Substitutions in a minibinder against a nucleoside diphosphate kinase regulator

The site on this Bacteroidota nucleoside diphosphate kinase regulator mixes hydrophobic side chains with charged residues and exposed backbone. A binder has to cover the greasy patches while leaving the polar groups either solvated or paired. Here a 73-residue minibinder approaches the problem with two helices. All structures and binding effects described are predictions, and none comes from measurement.

Target sequence: MNNITVTTNDHKRLTALLEFASIKTIMPEIEKLLYNKLIVARALPQESISKHVITMNSRVLLKELSSEREIELTITYPQDANNRERKVSILSPIGIALLGRQVGDQVSWKIPGGTGQFEIVDVRYQPEAVGDFHL

Starting binder: QKSIGLDYIKFYLENGEGFQKIQSLLVDAQAAKKESGGENKEYYEKLIEELKELIKEFEKDLVRAFEKKKRKQ

Here is the predicted structure of the unmutated complex.
């Protein structure tokens, strides 16, 4: 089983986002990371995706492996990003690393001066799980 | 114990808003250019190029600021 799962709707929207030339020229590492995730992802209908999978607009609880400290984040499309609400854009290494992973997974990404290493503890809100299919 | 990953997330939440907003504006400008069907081509191309330069500047500043903050801890 592929360990990266996204909804068919999110797959379509994110693929469209990557077709904009500005993403490819300015943020080539972001484009590469998101593109690679989308080509290996298993796309499922929104009604079939496990509630434990991180989808777009999901609120997730992370635990840092080295410190066991926790933080909640929501992953959003760029226009909905809002740092005061802890809503980070999918056009970030954080958002890309989390998309399509599920509860129990360990994720890492490059940061200045090292690597961030986290466990996905819980998906506190997943739109698909509560029928919020319009997001 | 040093918590570099969580420190970066908190730093990004505190300091990355401008970067994320410019990313969003760039996406919007590309969409507007596409929807215009070529109208105002020079305007959109200039706007997009300016946004590209701002993104590069913000990214560099964000990295430098995080590295500076880590040295003070």
């Amino acid at each position: 089983m592929n360990n990266i799962t996204v909804t068919t709707n999110d797959h379509k929207r994110l693929t469209a986002l990557l077709e904009f030339a500005s993403i490819k020229t300015i943020m080539p590492e972001i484009e590469k990371l998101l593109y690679n995730k989308l080509i290996v992802a298993r796309a499922l209908p929104q009604e079939s995706i496990s509630k434990h999978v991180i989808t777009m607009n999901s609120r997730v609880l992370l635990k840092e492996l080295s410190s066991e400290r926790e933080i909640e984040l929501t992953i959003t499309y760029p226009q909905d990003a809002n740092n005061r609400e802890r809503k980070v854009s999918i056009l970030s290494p954080i958002g890309i690393a989390l998309l399509g992973r599920q509860v129990g997974d360990q994720v890492s990404w490059k940061i200045p001066g090292g690597t961030g290493q986290f466990e996905i503890v819980d998906v506190r809100y997943q739109p698909e799980a509560v029928g919020d299919f319009h997001l | 114990q040093k918590s570099i990953g969580l420190d970066y997330i908190k730093f990004y939440l505190e300091n990355g808003e401008g970067f994320q907003k410019i990313q969003s504006l760039l996406v919007d400008a590309q969409a507007a250019k596409k929807e215009s069907g070529g109208e105002n081509k020079e305007y959109y191309e200039k706007l997009i190029e300016e946004l590209k330069e701002l993104i590069k500047e913000f990214e560099k500043d964000l990295v430098r600021a995080f590295e500076k903050k880590k040295r003070k801890q």

Helix 1 supplies most of the starting interface, running from target Glu64 and Arg69, past target Asn83, to target Phe20. Helix 2 adds contacts with target Ile26 and Pro112. Each mutant is built on and compared with the parent, meaning the best design so far. Residues belong to the binder unless labelled as the target's.

With Ile9 to Tyr and Gln20 to Thr in place, predicted binding is weaker than for the parent. On helix 1, Ile9 sits against target Ile71, Leu73, Trp109 and Phe118, while Gln20 hydrogen bonds to target Asn83 and the backbone of target Ser89. The mutant cannot be placed reliably. Tyrosine may crowd the hydrophobic patch, or threonine may fall short of the polar partners. Neither is kept.

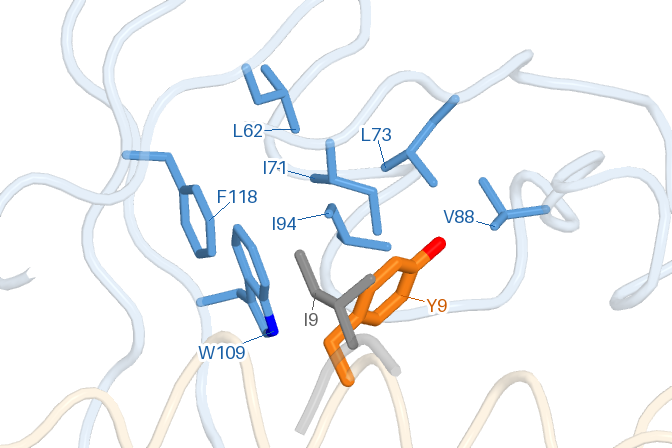
Ile9 to Tyr near target Ile71, Leu73, Trp109 and Phe118, with the old side chain gray, the new one orange and target residues blue. Dashes in these pictures mark polar contacts in a single prediction; the text goes by what most predictions agree on, which may be fewer bonds.

Introduced alone, Ile9 to Trp is predicted to impair binding. No dependable bound arrangement emerges, and the parent stays. Tryptophan is amply hydrophobic, so the likely difficulty is fitting its rings against the target strands where isoleucine lies.

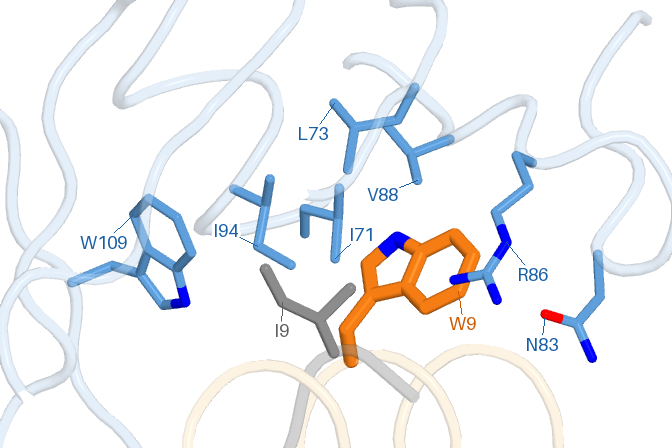
Ile9 to Trp among target Ile71, Leu73, Val88 and Trp109.

The Lys10 to Asn mutant seems, in the model, to bind more strongly than the parent. Lys10 on helix 1 holds a positive charge close to target Arg69, whereas neutral asparagine only grazes target Ile71. Relief of repulsion is a plausible explanation. The Lys2 backbone gains a hydrogen bond to target Ser66, although target Arg69 loses its hydrogen bond with Ser3 and its salt bridge with Asp7. Asn10 is carried forward.

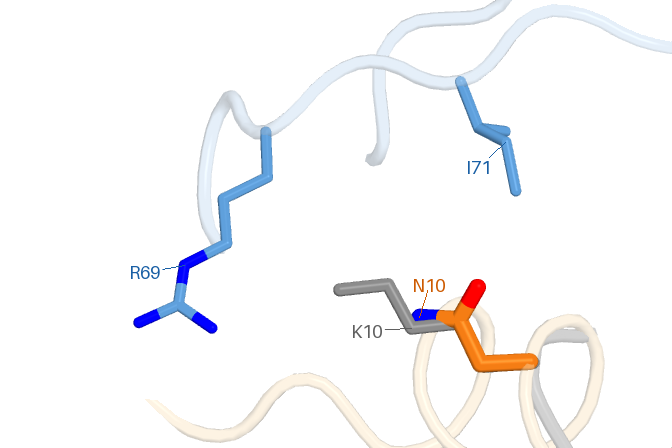
Lys10 to Asn beside target Arg69 and Ile71.

Ile4 to Val with Gly16 to Ala seems to hurt predicted binding. At the start of helix 1, the shorter valine keeps target Ile111 but gives up target Gly113. Alanine, like glycine, hardly meets target Asn83. Tyr12 gains contact with target Ile94, which apparently does not compensate. Either substitution could be responsible, and both are dropped.

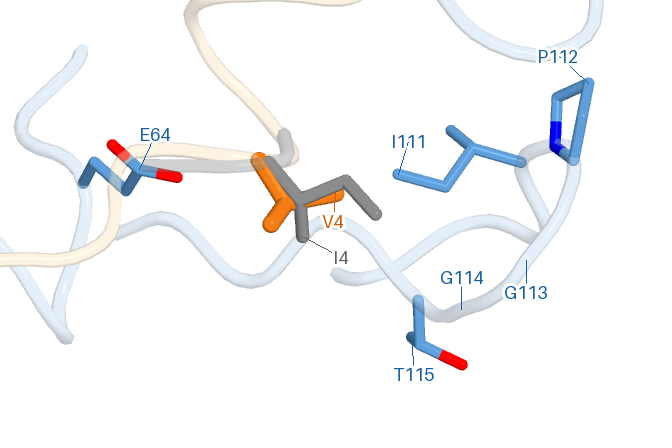
Ile4 to Val near target Ile111, Pro112 and Gly113.

The mutant carrying Gly5 to Asp and Leu13 to Met is computed to be a far weaker binder than the parent. The Gly5 backbone hydrogen bonds to target Glu64, and Leu13, farther along helix 1, rests against target Leu73, Asn83 and Arg86. With no trustworthy complex for the mutant, the causes are conjecture: aspartate may repel the glutamate, and methionine may fit less snugly than branched leucine. The parent stands.

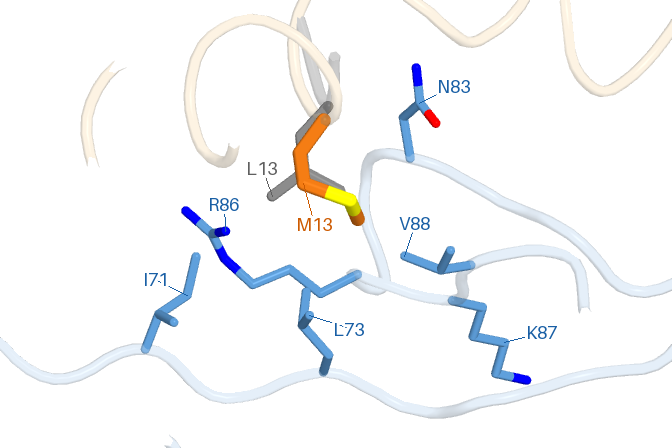
Leu13 to Met near target Leu73, Asn83 and Arg86.

Binding is next modelled for Leu6 to Lys with Gly16 to His, which hurts it severely. Leu6 lies against target Arg69 and Ile71, so lysine would trade a hydrophobic contact for a charge beside a like charge. Histidine adds bulk near target Asn83. Both are plausible costs, but the mutant's position is too uncertain to confirm either, and it is set aside.

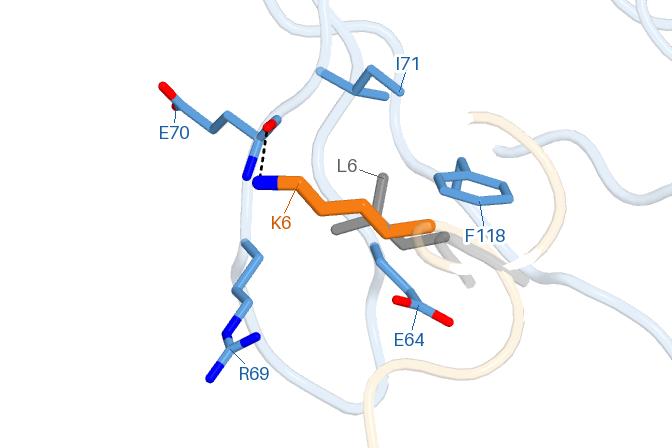
Leu6 to Lys among target Glu64, Arg69 and Ile71.

With Leu13 to His and Lys52 to Ser in place, expected binding is far weaker than for the parent. Histidine brings a polar ring to leucine's seat by target Leu73. On helix 2, serine removes most of a side chain that leans on target Ser22 and Ile26. The model offers no reliable complex, and the two effects cannot be separated. Neither substitution is retained.

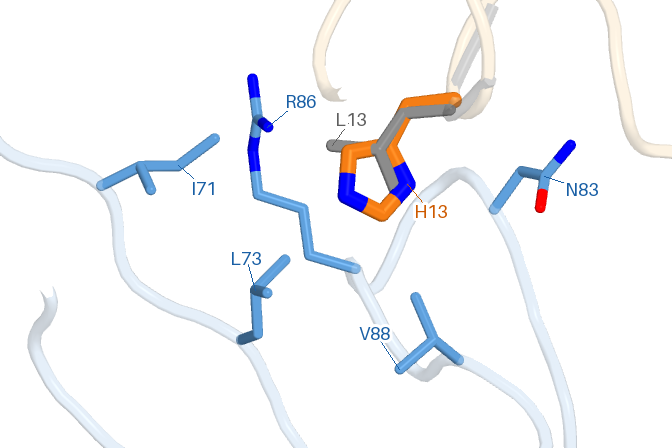
Leu13 to His near target Leu73, Asn83 and Arg86.

When introduced into this binder, Phe19 to Tyr has essentially no predicted effect on binding. Phe19 on helix 1 has no persistent partner, and tyrosine only brushes target Met27. Gains and losses elsewhere may cancel; target Phe20, for instance, picks up Lys34 but loses Val27 and Gln30. Phe19 stays.

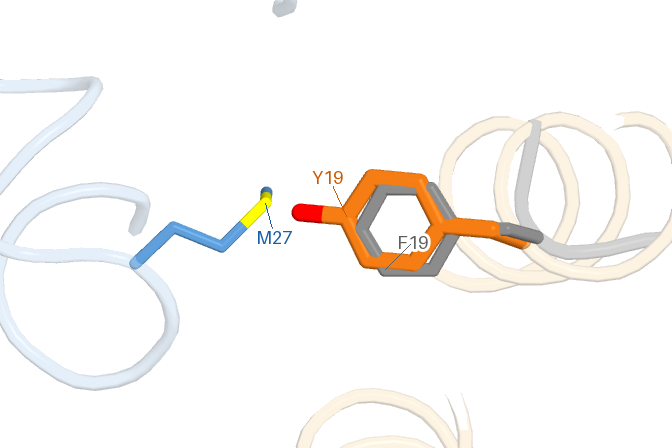
Phe19 to Tyr beside target Met27.

The mutant with Ile9 to Val and Ala31 to Phe appears, by prediction, to bind more strongly than the parent. Valine keeps target Leu73 and Phe118 while releasing target Ile71 and Trp109. Toward the far end of helix 1, Ala31 scarcely reaches target Phe20, but phenylalanine settles against both that ring and target Ala21. Leu6 also gains target Glu64 and Phe118, while Val27 and Gln30 lose target Phe20. The new aromatic contact is an attractive explanation, though neither substitution is tested alone. Both enter the parent.

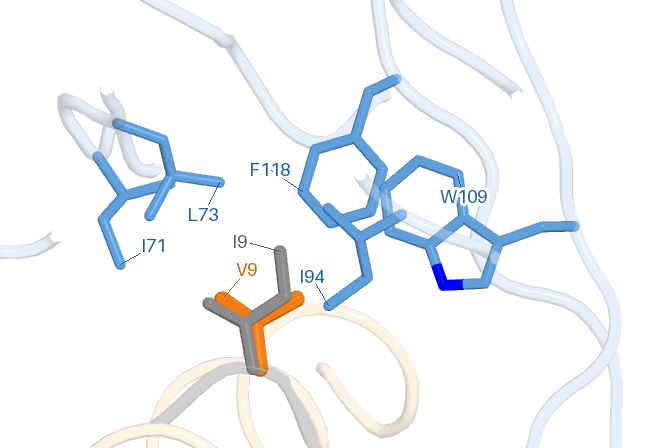
Ile9 to Val among target Ile71, Leu73, Trp109 and Phe118.

Lys34 to Glu with Lys52 to Tyr seems not to matter for computed binding. Glutamate loosens the contact that Lys34 makes with target Phe20, and tyrosine meets target Ile26 as Lys52 does. Both positions may be tolerant, or opposing effects may cancel. The parent is unchanged.

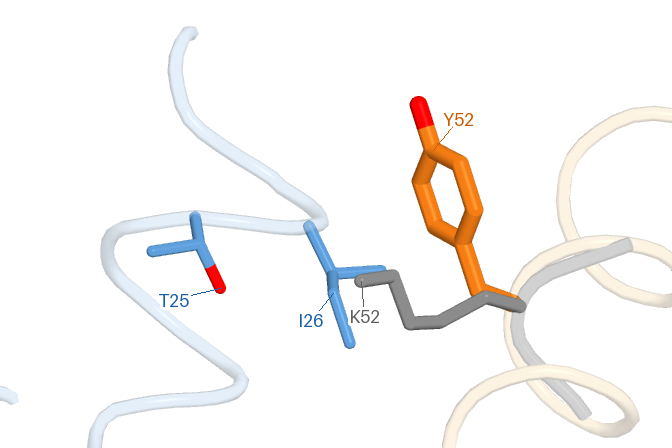
Lys52 to Tyr beside target Thr25 and Ile26.

The Leu6 to Ile mutant is predicted to be a stronger binder than the parent. Isoleucine preserves the backbone hydrogen bond to target Glu64 and the contacts with target Glu64, Arg69, Ile71 and Phe118, and adds target Glu70. Nearby, Val9 exchanges target Phe118 for target Ile71, and Ser3 loses a hydrogen bond to target Glu64. Since the two side chains are isomers, the benefit probably comes from shape, with branching nearer the backbone suiting this strand surface. Ile6 is kept.

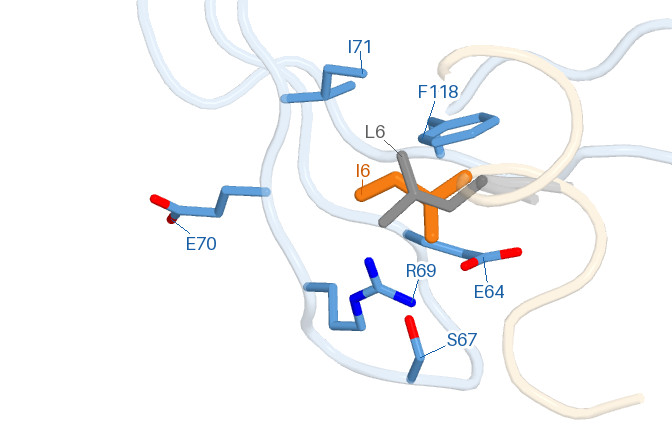
Leu6 to Ile among target Glu64, Arg69, Glu70, Ile71 and Phe118.

Binding is computed for Tyr12 to Phe with Glu17 to Ala, and the pair helps. In the middle of helix 1, Phe12 keeps the backbone hydrogen bond to target Asn83 but loses tyrosine's contact with target Val88. Ala17 touches target Asn83 as glutamate does. New hydrogen bonds join Gln20 to the backbone of target Lys87, and Asp28 to target Gln79. Removing a hydroxyl and a carboxylate may lower the cost of shedding water, though their shares are unknown. Both are carried forward.

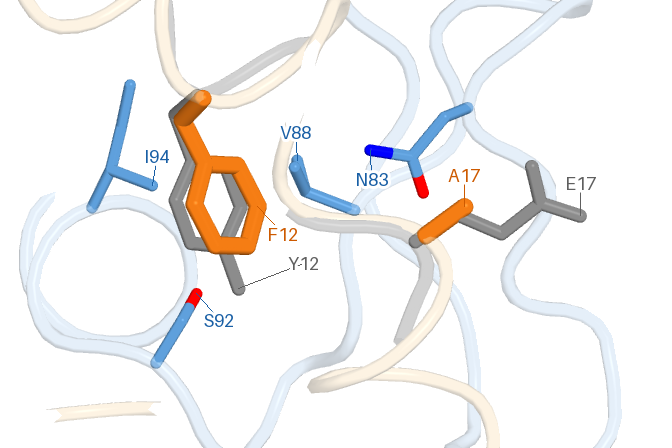
Tyr12 to Phe and Glu17 to Ala near target Asn83, Val88 and Ile94.

With Glu67 to Leu in place, modelled binding is about the same as for the parent. Glu67 on helix 2 makes no lasting contact, while leucine reaches target Pro112. Val63 and Phe66 already meet that proline in the starting design, so further cover may add little. Glu67 remains.

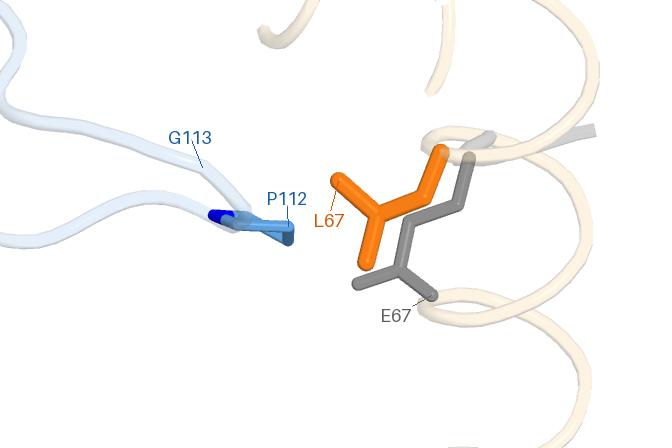
Glu67 to Leu beside target Pro112 and Gly113.

Introduced together, Ser3 to Leu and Leu13 to Tyr greatly impair predicted binding. Ser3, in the loop before helix 1, lightly touches target Glu64, Ser67 and Arg69, a polar setting for leucine. Tyrosine may be too large for the space Leu13 occupies by target Leu73 and Arg86. No credible bound structure is available to check either idea, and the parent stays.

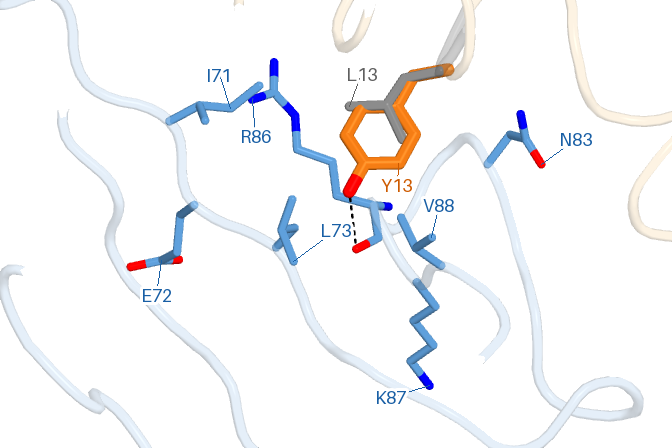
Leu13 to Tyr near target Leu73, Asn83 and Arg86.

The mutant with Lys34 to His and Lys69 to Trp seems, as modelled, to bind more strongly than the parent. Histidine lies against target Phe20 as lysine does, and position 69 on helix 2 has no stable target contact with either side chain. Ser3 regains its hydrogen bond to target Arg69, while Val9 and Leu13 lose target Leu73. These contacts do not clearly explain the gain. Both substitutions are kept.

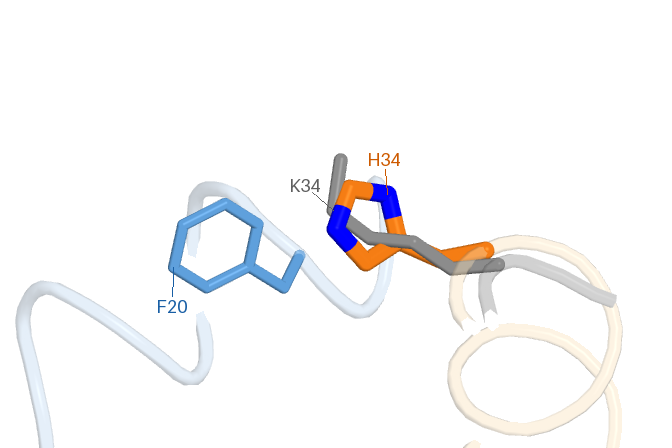
Lys34 to His beside target Phe20.

Phe12 to His with Gln20 to Glu appears to hurt predicted binding badly. Gln20 hydrogen bonds to target Asn83 and the backbones of target Lys87 and Ser89. Glutamate has similar reach, but its charged side chain cannot donate hydrogen bonds. Histidine also makes position 12 more polar beside target Asn83. The mutant has no convincing placement, so either could be at fault, and neither is adopted.

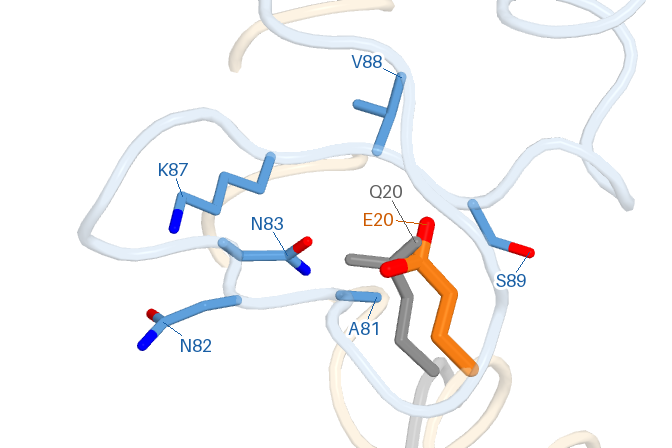
Gln20 to Glu among target Ala81, Asn83, Lys87 and Ser89.

The best design overall carries Leu6 to Ile, Ile9 to Val, Lys10 to Asn, Tyr12 to Phe, Glu17 to Ala, Ala31 to Phe, Lys34 to His and Lys69 to Trp. It is predicted to bind far better than the starting binder, with a confidently modelled interface in which the salt bridge from Asp7 to target Arg69 is present again.

Final binder: QKSIGIDYVNFFLENGAGFQKIQSLLVDAQFAKHESGGENKEYYEKLIEELKELIKEFEKDLVRAFEKWKRKQ

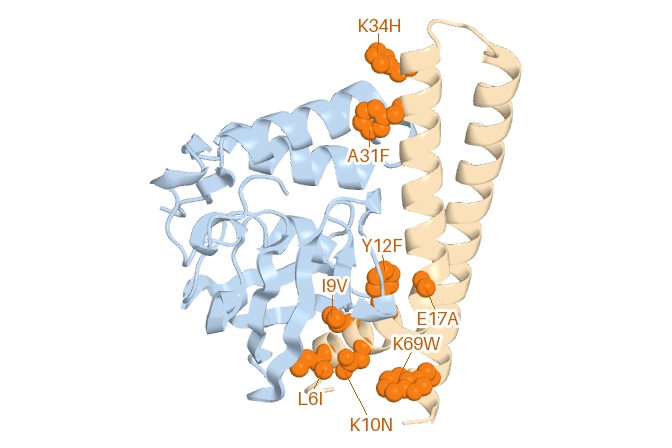
The final complex, with the target pale blue, the binder pale orange and side chains that differ from the start as orange spheres.

The predictions favor an interface carried by helix 1, supported from helix 2 by Lys52 on target Ile26 and by Val63 and Phe66 on target Pro112. Around target Ile71 they prefer compact, branched hydrophobic side chains, with isoleucine at 6 and valine or isoleucine at 9, and neutral asparagine at 10 beside target Arg69. Around target Asn83, the favored designs keep leucine at 13 and a glutamine amide at 20. Phe12 with Ala17 is also favored, as are designs with Phe31 and His34 against target Phe20, although these preferences rest on paired substitutions.

The predictions argue against a large aromatic at 9 and a positive charge at 10. More tentatively, since each comes from a double mutant, they discourage replacing Leu13, shortening or charging Gln20, and placing a charge at 5 or 6, where the binder backbone meets target Glu64.